The binder covered a mixed surface on its target, a WGR domain-containing protein from Pleurocapsales. Aromatic and aliphatic side chains lay near the target's N-terminus and on a loop between strands, while the strands themselves interspersed charged and polar groups with nonpolar ones.

Target sequence: MAEIKYQLDKWQRSSWQKDTRFYLLELCQDLFGNWIIKRTWGSAVKQDFGRSNSTICPDYQTGLLWYEKQANRRSKRGYVSKDKVSQN

Starting minibinder, 90 residues: ESLRELMDRFIRRARRKFYNVRVIRRGDTITLIFIARRRGREEEFELTLRGTSLRIRRNGKVVAFEPKERNVRLLLGQTRLDTLKPPPPQ

This is the structural model for those sequences.
Amino acid sequence: MAEIKYQLDKWQRSSWQKDTRFYLLELCQDLFGNWIIKRTWGSAVKQDFGRSNSTICPDYQTGLLWYEKQANRRSKRGYVSKDKVSQN
Amino acid sequence: ESLRELMDRFIRRARRKFYNVRVIRRGDTITLIFIARRRGREEEFELTLRGTSLRIRRNGKVVAFEPKERNVRLLLGQTRLDTLKPPPPQ
């Protein structure tokens, strides 16, 4: 049973909003070290956490490609990124 | 938010997901123990927060030790549990 490597410097998270809708996109790992894409979406004006979906990625490179594809789709659909402006 | 508060939040996430959660608190240590099922196997996880460091054991073996507070905060705050399943009830 090998050591689990949490590659924390590669974990990513972006928050998006369009009108009253929000979209949260995460690339991270689960406790077993699997790469996970998690998407959460819903209404920004209602008191609820929205819906979510988690997908295990076969590896980091595939996960990164899927993450970038989803982020690009949000931008093309008119969502505005919130977290990238505040990062330092 | 303190590391103890982050650990407590992680414990609450684990309790919502798993029914066999044990928590041991002694001095500056907090230990969380639970059993998870993945791909047909049951594995016991033990997460021990001592001061500002985190140790993770799987089936009795240390699989991770993180000495840096910043990294421990990220692990406790963002590690996904939703892809893990509890074992069947007995």
């Amino acid at each position: 049973m090998a050591e689990i490597k949490y590659q924390l410097d590669k974990w990513q998270r972006s928050s998006w909003q369009k009108d009253t809708r929000f979209y949260l996109l995460e690339l991270c790992q689960d406790l077993f070290g699997n790469w996970i894409i998690k998407r959460t979406w819903g209404s920004a004006v209602k008191q609820d956490f929205g819906r979510s979906n988690s997908t295990i990625c076969p590896d980091y490179q595939t996960g990164l490609l899927w993450y970038e594809k989803q982020a690009n789709r949000r931008s093309k659909r008119g969502y505005v990124s919130k977290d990238k402006v505040s990062q330092n | 938010e303190s590391l103890r508060e982050l650990m407590d939040r992680f414990i609450r996430r684990a309790r919502r997901k798993f029914y066999n959660v044990r928590v041991i608190r002694r001095g500056d240590t907090i230990t969380l123990i639970f059993i998870a099922r993945r791909r047909g196997r049951e594995e016991e996880f033990e997460l021990t927060l001592r001061g500002t460091s985190l140790r993770i054991r799987r089936n009795g073996k240390v699989v991770a030790f993180e000495p840096k507070e910043r990294n421990v905060r990220l692990l406790l705050g963002q590690t996904r549990l939703d892809t893990l399943k509890p074992p069947p009830p007995q």

The target's Tyr6, Leu8 and Trp11 met the binder's second helix, and its loop residues Leu31 and Phe32 met the second and third strands. The binder loop following that helix lay across the target's strands, around Gln29, Asp30, Ile36 and Lys38.

All structures and outcomes described here came from computation, and none was measured in the laboratory. Each variant was made from the best design so far, called the template, and ranked against it.

## Variant 1: F45L+L75V

Phe45, in the binder's third strand, touched the target's Leu31 and Phe32, while Leu75, in the second helix, touched the target's Tyr6, Leu8 and Trp11. With both shortened, the variant ranked about level with the template and was not kept. Leu45 retained only Phe32, Val75 lost Trp11, and the binder's Arg58 reached Phe32. That gain may have offset the losses, but the mutations were not separated.

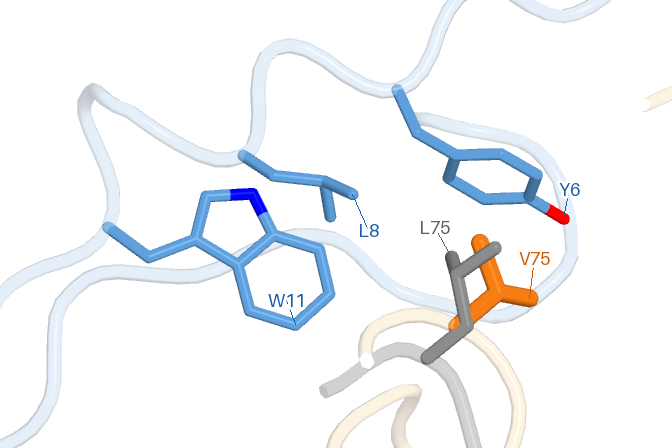
L75V is shown with the old side chain in gray, the new one in orange and the target's Tyr6, Leu8 and Trp11 in blue. Here and below, any dashes link polar atoms that lie close in one sampled model; the text goes by what most predictions agree on, which may be fewer bonds.

## Variant 2: N71V

Asn71, in the binder's second helix, rested against the target's Leu8. Valine here ranked lower, so asparagine stayed. The complex could not be modelled reliably, leaving no new contacts to interpret. Valine is nonpolar and branches at its beta carbon, and either feature may have been unsuitable at this helical position.

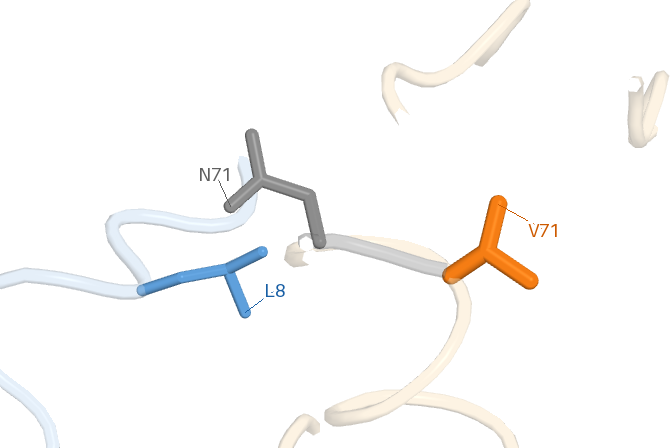
N71V is shown beside the target's Leu8, with the variant laid onto the template's pose.

## Variant 3: R80S

The binder's loop residue Arg80 formed a salt bridge with the target's Glu26 and a backbone-to-backbone hydrogen bond with Gln29. It also lay against Cys28, Asp30, Ile36 and the positively charged Lys38. Serine ranked higher, and R80S entered the template.

Ser80 kept the backbone bond and the contacts with Asp30 and Ile36. Elsewhere, the binder's Arg58 and Asp82 gained packing against the target's Phe32 and Ser54, respectively. Removing a bulky positive group from beside Lys38 probably outweighed losing the salt bridge, which illustrates why a charge must be judged against all its neighbours.

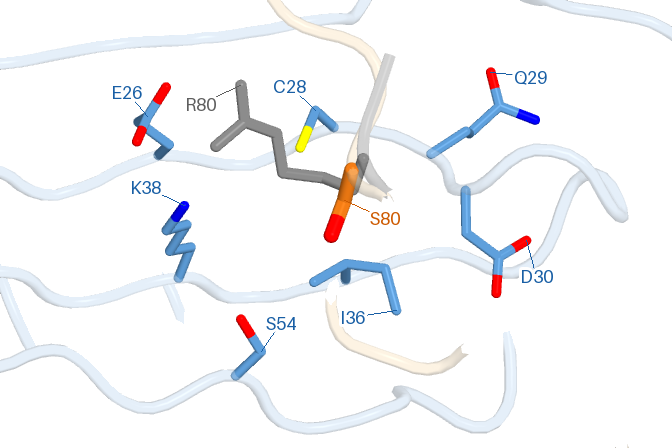
R80S is shown with the target's Glu26, Cys28, Gln29, Asp30, Ile36 and Lys38.

## Variant 4: V63I+D82N

Val63, in the binder's fifth strand, touched the target's Ile4 and shared a backbone hydrogen bond with it. Asp82, in the binder's loop, made a salt bridge with the target's Lys38 and a hydrogen bond with Ser54. The pair ranked lower and was dropped. No dependable binding geometry emerged. Losing the negative partner of Lys38 is a plausible cause, although the larger side chain at position 63 could also have been responsible.

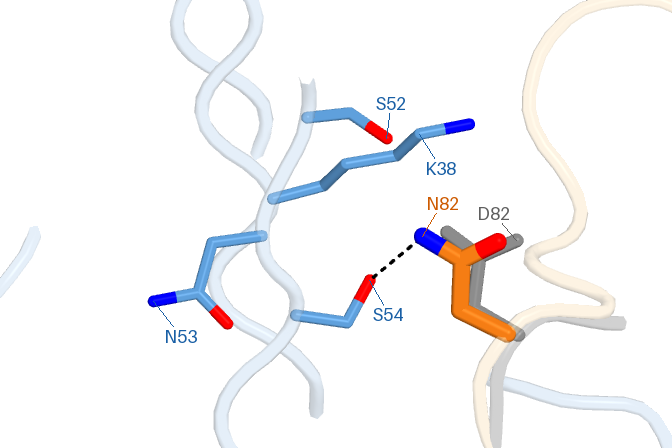
D82N is shown with the target's Lys38, Ser52, Asn53 and Ser54.

## Variant 5: S80T+T83H

In the binder's loop, Ser80 bonded to the backbone of the target's Gln29 and touched Asp30 and Ile36. Its neighbour Thr83 hydrogen-bonded to the target's Asp30 and touched Ile36 and Ile56. The ranking hardly moved, and the template stood.

Thr80 kept only Ile36, whereas His83 lay against the target's Ser54 and Ile56 and bonded to the Ser54 backbone. The binder's Leu74 and Leu81 lost the target's Leu8 and Leu31, respectively. The new interactions may have roughly compensated for the old.

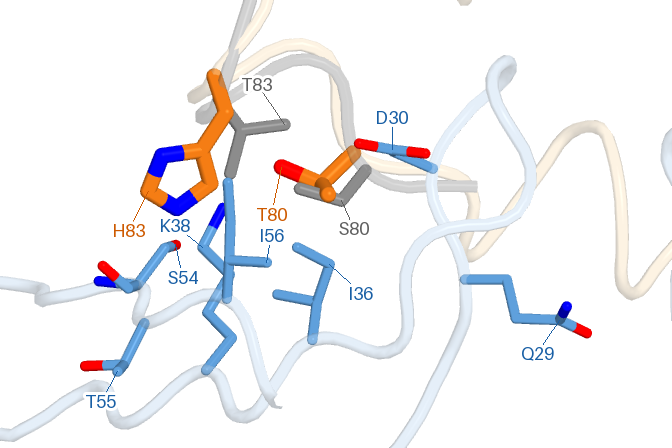
S80T+T83H is shown with the target's Gln29, Asp30, Ile36, Ser54 and Ile56.

## Variant 6: L75F

The binder's helical Leu75 sat among the target's Tyr6, Leu8 and Trp11. With phenylalanine the design ranked higher, and it became the template. Phe75 contacted the target's Tyr6 and Leu31, and the binder's Gln78 now reached the target's Arg13. The larger ring probably helped by spanning the N-terminal patch and the hydrophobic loop, which neither leucine nor the valine of variant 1 had done.

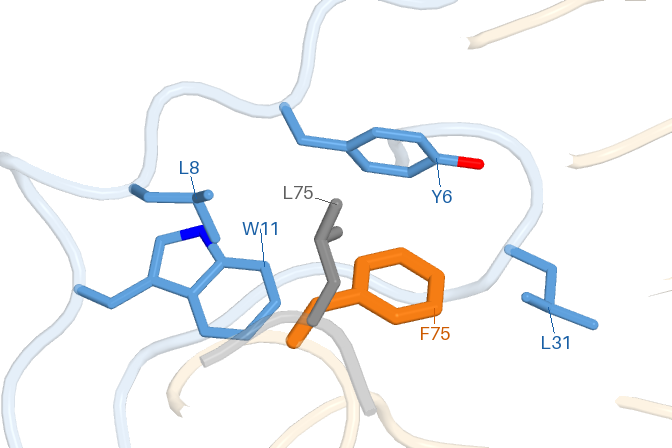
L75F is shown among the target's Tyr6, Leu8, Trp11 and Leu31.

## Variant 7: Q78V

Gln78, at the end of the binder's second helix, touched the target's Trp11 and Arg13. Valine ranked about the same and was not adopted. It contacted the target's Trp11, Glu26 and Cys28, and the adjoining binder loop changed partners. There, Thr79 traded the target's Asp30 and Leu31 for Trp11 and a bond to the Gln29 backbone, while the binder's Ser80 lost its own bond to Gln29. These exchanges apparently balanced.

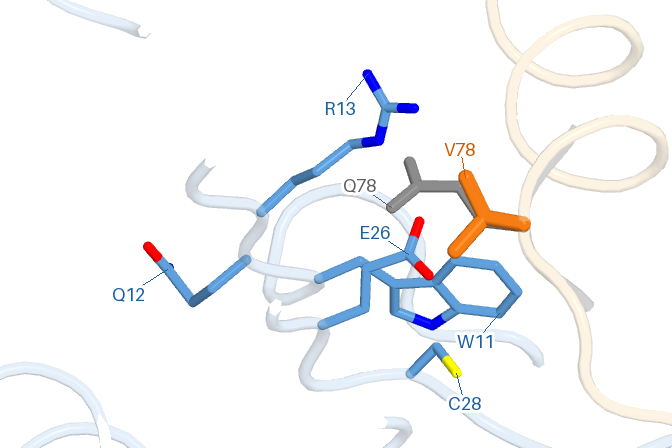
Q78V is shown with the target's Trp11, Gln12, Arg13, Glu26 and Cys28.

## Variant 8: T79V

Thr79, the first binder residue after the helix, lay against the target's Asp30 and Leu31. This variant ranked far higher, and T79V was carried forward. Val79 touched the target's Trp11 and Asp30, and the binder's Gln78 gained a hydrogen bond to the backbone of the target's Gln12.

Valine has nearly the shape of threonine, with a methyl group in place of the hydroxyl. Burying a hydroxyl without a good partner is costly, so the likely benefit was a nonpolar group of the same size beside the tryptophan ring.

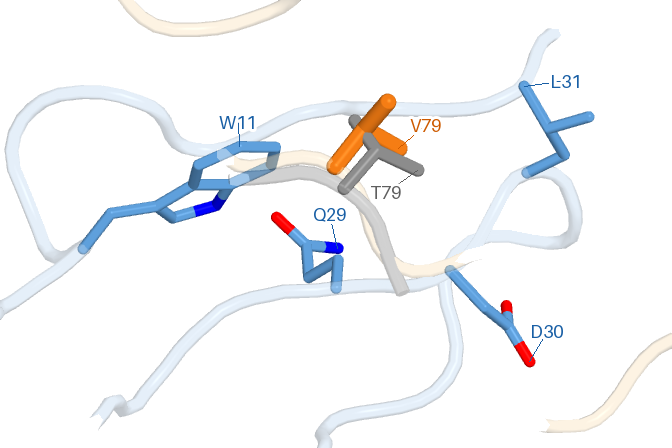
T79V is shown with the target's Trp11, Gln29, Asp30 and Leu31.

## Variant 9: T83N

The binder's loop residue Thr83 hydrogen-bonded to the target's Asp30 and touched Ile56. Asparagine left the rank essentially unchanged, and threonine was retained. Asn83 kept the Ile56 contact without the hydrogen bond, suggesting that this bond contributed little.

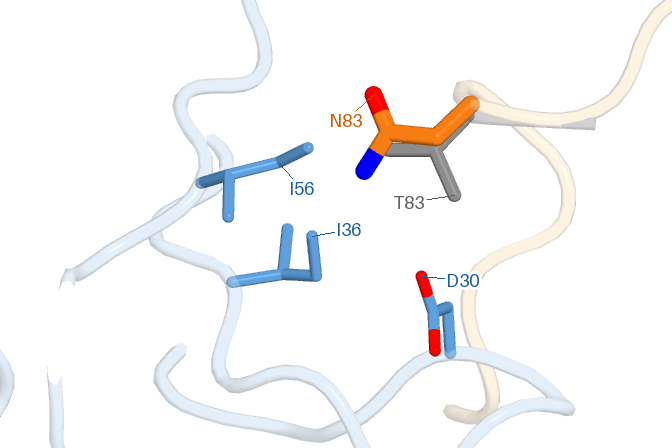
T83N is shown with the target's Asp30, Ile36 and Ile56.

## Variant 10: E43A+E66F

Glu43, in the binder's third strand, leaned on the target's Phe32, while Glu66, in the fifth, only grazed the target's Leu8. Together the mutations ranked higher, and both joined the template.

Ala43 still touched Phe32, and Phe66 settled against the target's Tyr6 and Leu8. The binder's Arg38 and Leu84 gained the target's Ile56 and Asp30, respectively. Its Arg58 moved from Phe32 to the target's Ile4, with which the binder's Val63 lost both packing and hydrogen bonding. Removing charges from beside nonpolar groups and adding an aromatic ring could each have helped, so neither mutation can be credited alone.

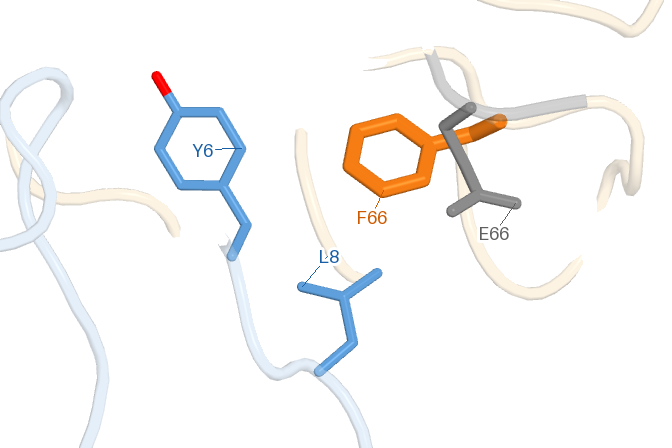
E66F is shown with the target's Tyr6 and Leu8.

## Variant 11: N71D

The binder's helical Asn71 still touched the target's Leu8. Aspartate ranked alongside the template, which was left as it was. Asp71 made the same contact. Since valine had ranked lower, the polarity or shape shared by asparagine and aspartate may have mattered more than charge.

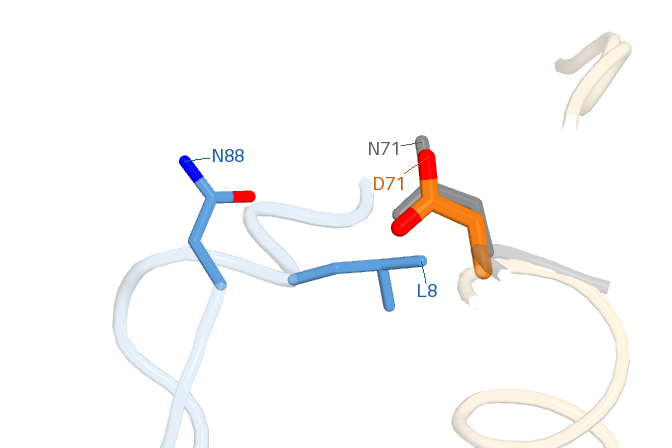
N71D is shown with the target's Leu8 and Asn88.

## Variant 12: L81V

Leu81, in the binder's loop, contacted the target's Leu31. The variant ranked neither higher nor lower to any clear degree and was set aside. Val81 still reached Leu31, although the binder's Phe75 no longer did. A smaller aliphatic group seemed sufficient, and the Leu31 contact was probably not the whole benefit of Phe75.

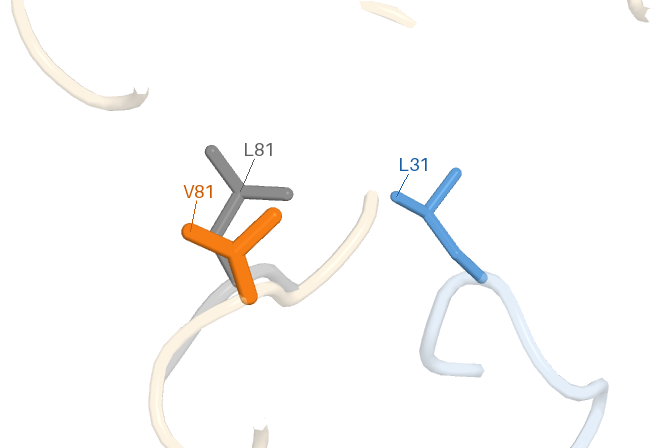
L81V is shown beside the target's Leu31.

## Variant 13: V79H

In the current template, the binder's Val79 nestled against the target's Trp11, Asp30 and Leu31. Histidine ranked far lower, and valine stayed.

His79 touched the same residues and added hydrogen bonds to the target backbone at Gln29 and Leu31, while the binder's Gln78 gained the target's Glu26. However, the binder's Phe75 lost the target's Leu8, and its Ser80 lost both the Gln29 backbone bond and the Asp30 contact. The larger, polar ring probably disturbed its neighbours at a cost that the new hydrogen bonds could not repay.

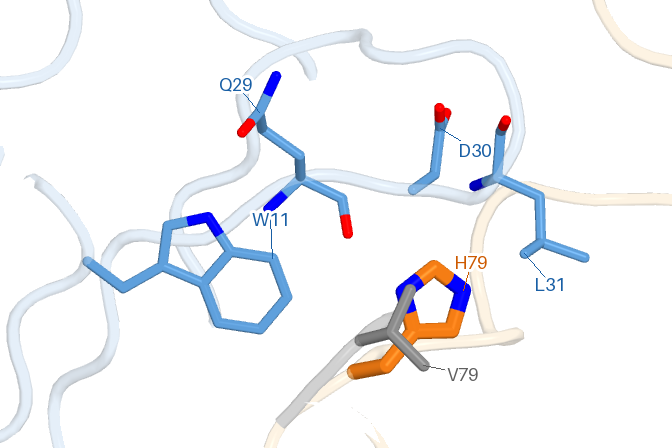
V79H is shown with the target's Trp11, Gln29, Asp30 and Leu31.

## Variant 14: R38V

Arg38, in the binder's second strand, touched the target's Phe32 and Ile56. Valine gave a similar rank and was not kept. Val38 held Phe32, while the binder's Arg39 took over Ile56 and its Arg41 also reached Phe32, perhaps compensating. In the binder's helix, Gln78 switched from the target's Arg13 to Cys28, and Leu74 lost the target's Trp11.

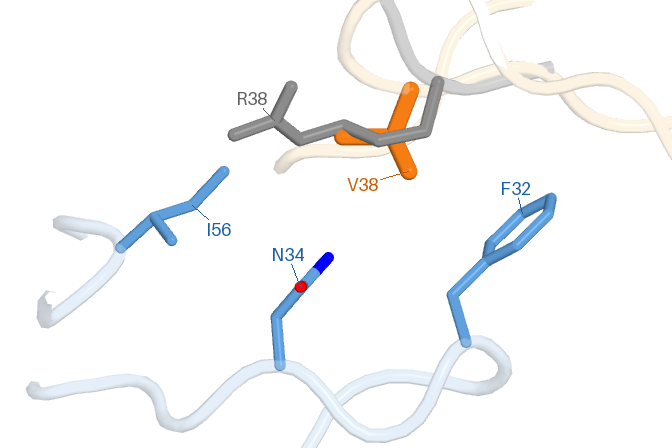
R38V is shown with the target's Phe32, Asn34 and Ile56.

## Variant 15: R38I

The same binder arginine, lying against the target's Phe32 and Ile56, was changed to isoleucine. The result was a near tie, and the template remained. Ile38 kept only Phe32, and the binder's Gln78 again exchanged the target's Arg13 for Cys28. No neighbour took over Ile56 this time, so that contact appeared dispensable.

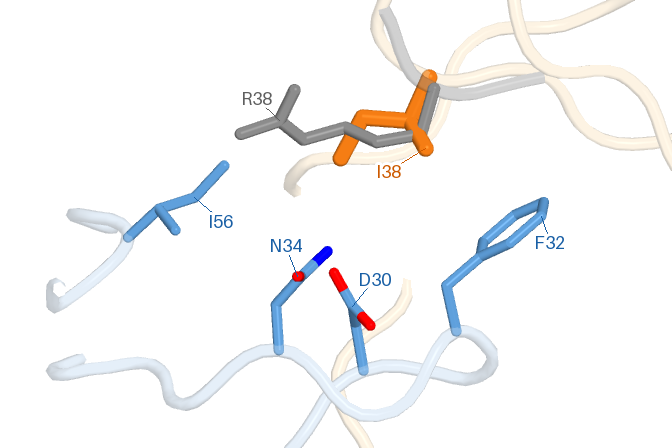
R38I is shown with the target's Asp30, Phe32, Asn34 and Ile56.

## Variant 16: R70L

Arg70, in the binder's second helix, touched Asn88 at the target's C-terminus. Leucine made little difference to the ranking and was not carried forward. Leu70 had no consistent partner on the target, suggesting that the contact with this possibly mobile chain end was worth little.

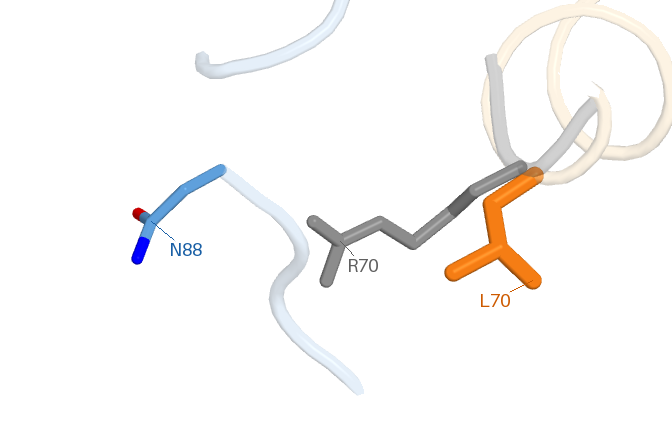
R70L is shown with the target's Asn88.

## Variant 17: Q78M

The binder's helical Gln78 lay against the target's Trp11 and Arg13 and bonded to the Gln12 backbone. Methionine ranked on a par with it, so glutamine stayed. Met78 preserved the packing without the hydrogen bond, and the binder's Leu74 lost Trp11. As with valine at this position, contact between residue 78 and Trp11 may have been enough.

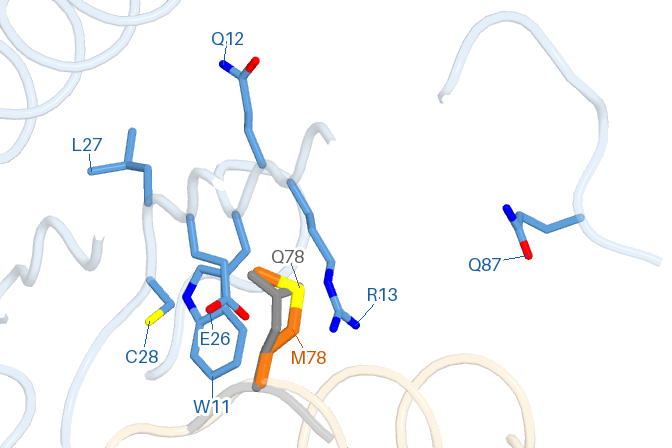
Q78M is shown with the target's Trp11, Gln12, Arg13 and nearby residues.

## The resulting design

The best design was variant 10, which carried E43A+E66F+L75F+T79V+R80S. It ranked far higher than the start, and its interface was predicted with confidence.

Final sequence: ESLRELMDRFIRRARRKFYNVRVIRRGDTITLIFIARRRGREAEFELTLRGTSLRIRRNGKVVAFFPKERNVRLFLGQVSLDTLKPPPPQ

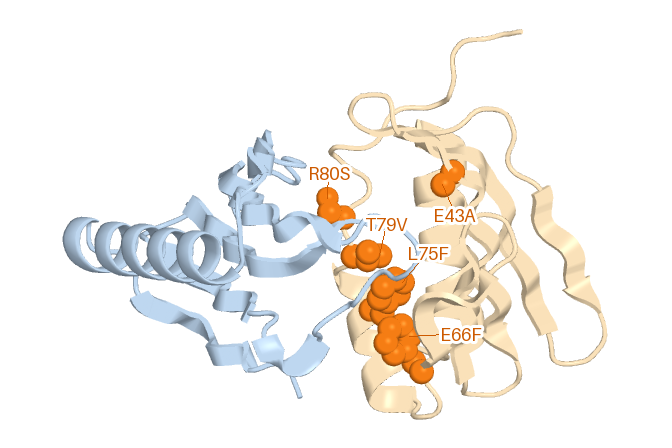
The whole final complex is shown with the target in pale blue, the binder in pale orange and the side chains that differ from the start as orange spheres.

## What this target wants from a binder

The predictions favored nonpolar cover for the target's Tyr6, Leu8, Trp11, Leu31 and Phe32. Binder position 79 was the most sensitive, with compact valine far ahead of threonine and histidine. Phenylalanine was preferred at 75, where it touched the target's Tyr6, Leu8, Trp11 and Leu31 in the final model. Phenylalanine at 66 and alanine at 43 were favored as a pair over glutamates. Across the target's strands, the preferred binder loop had a small, neutral serine at 80 and retained aspartate at 82 opposite the target's Lys38, although that aspartate was never tested alone.

Binder positions 38, 70, 78, 81 and 83 tolerated the substitutions tried. The predictions argued against a polar side chain at 79, especially a bulky one, against arginine at 80, against valine in place of a small polar residue at 71, and against the combination V63I+D82N.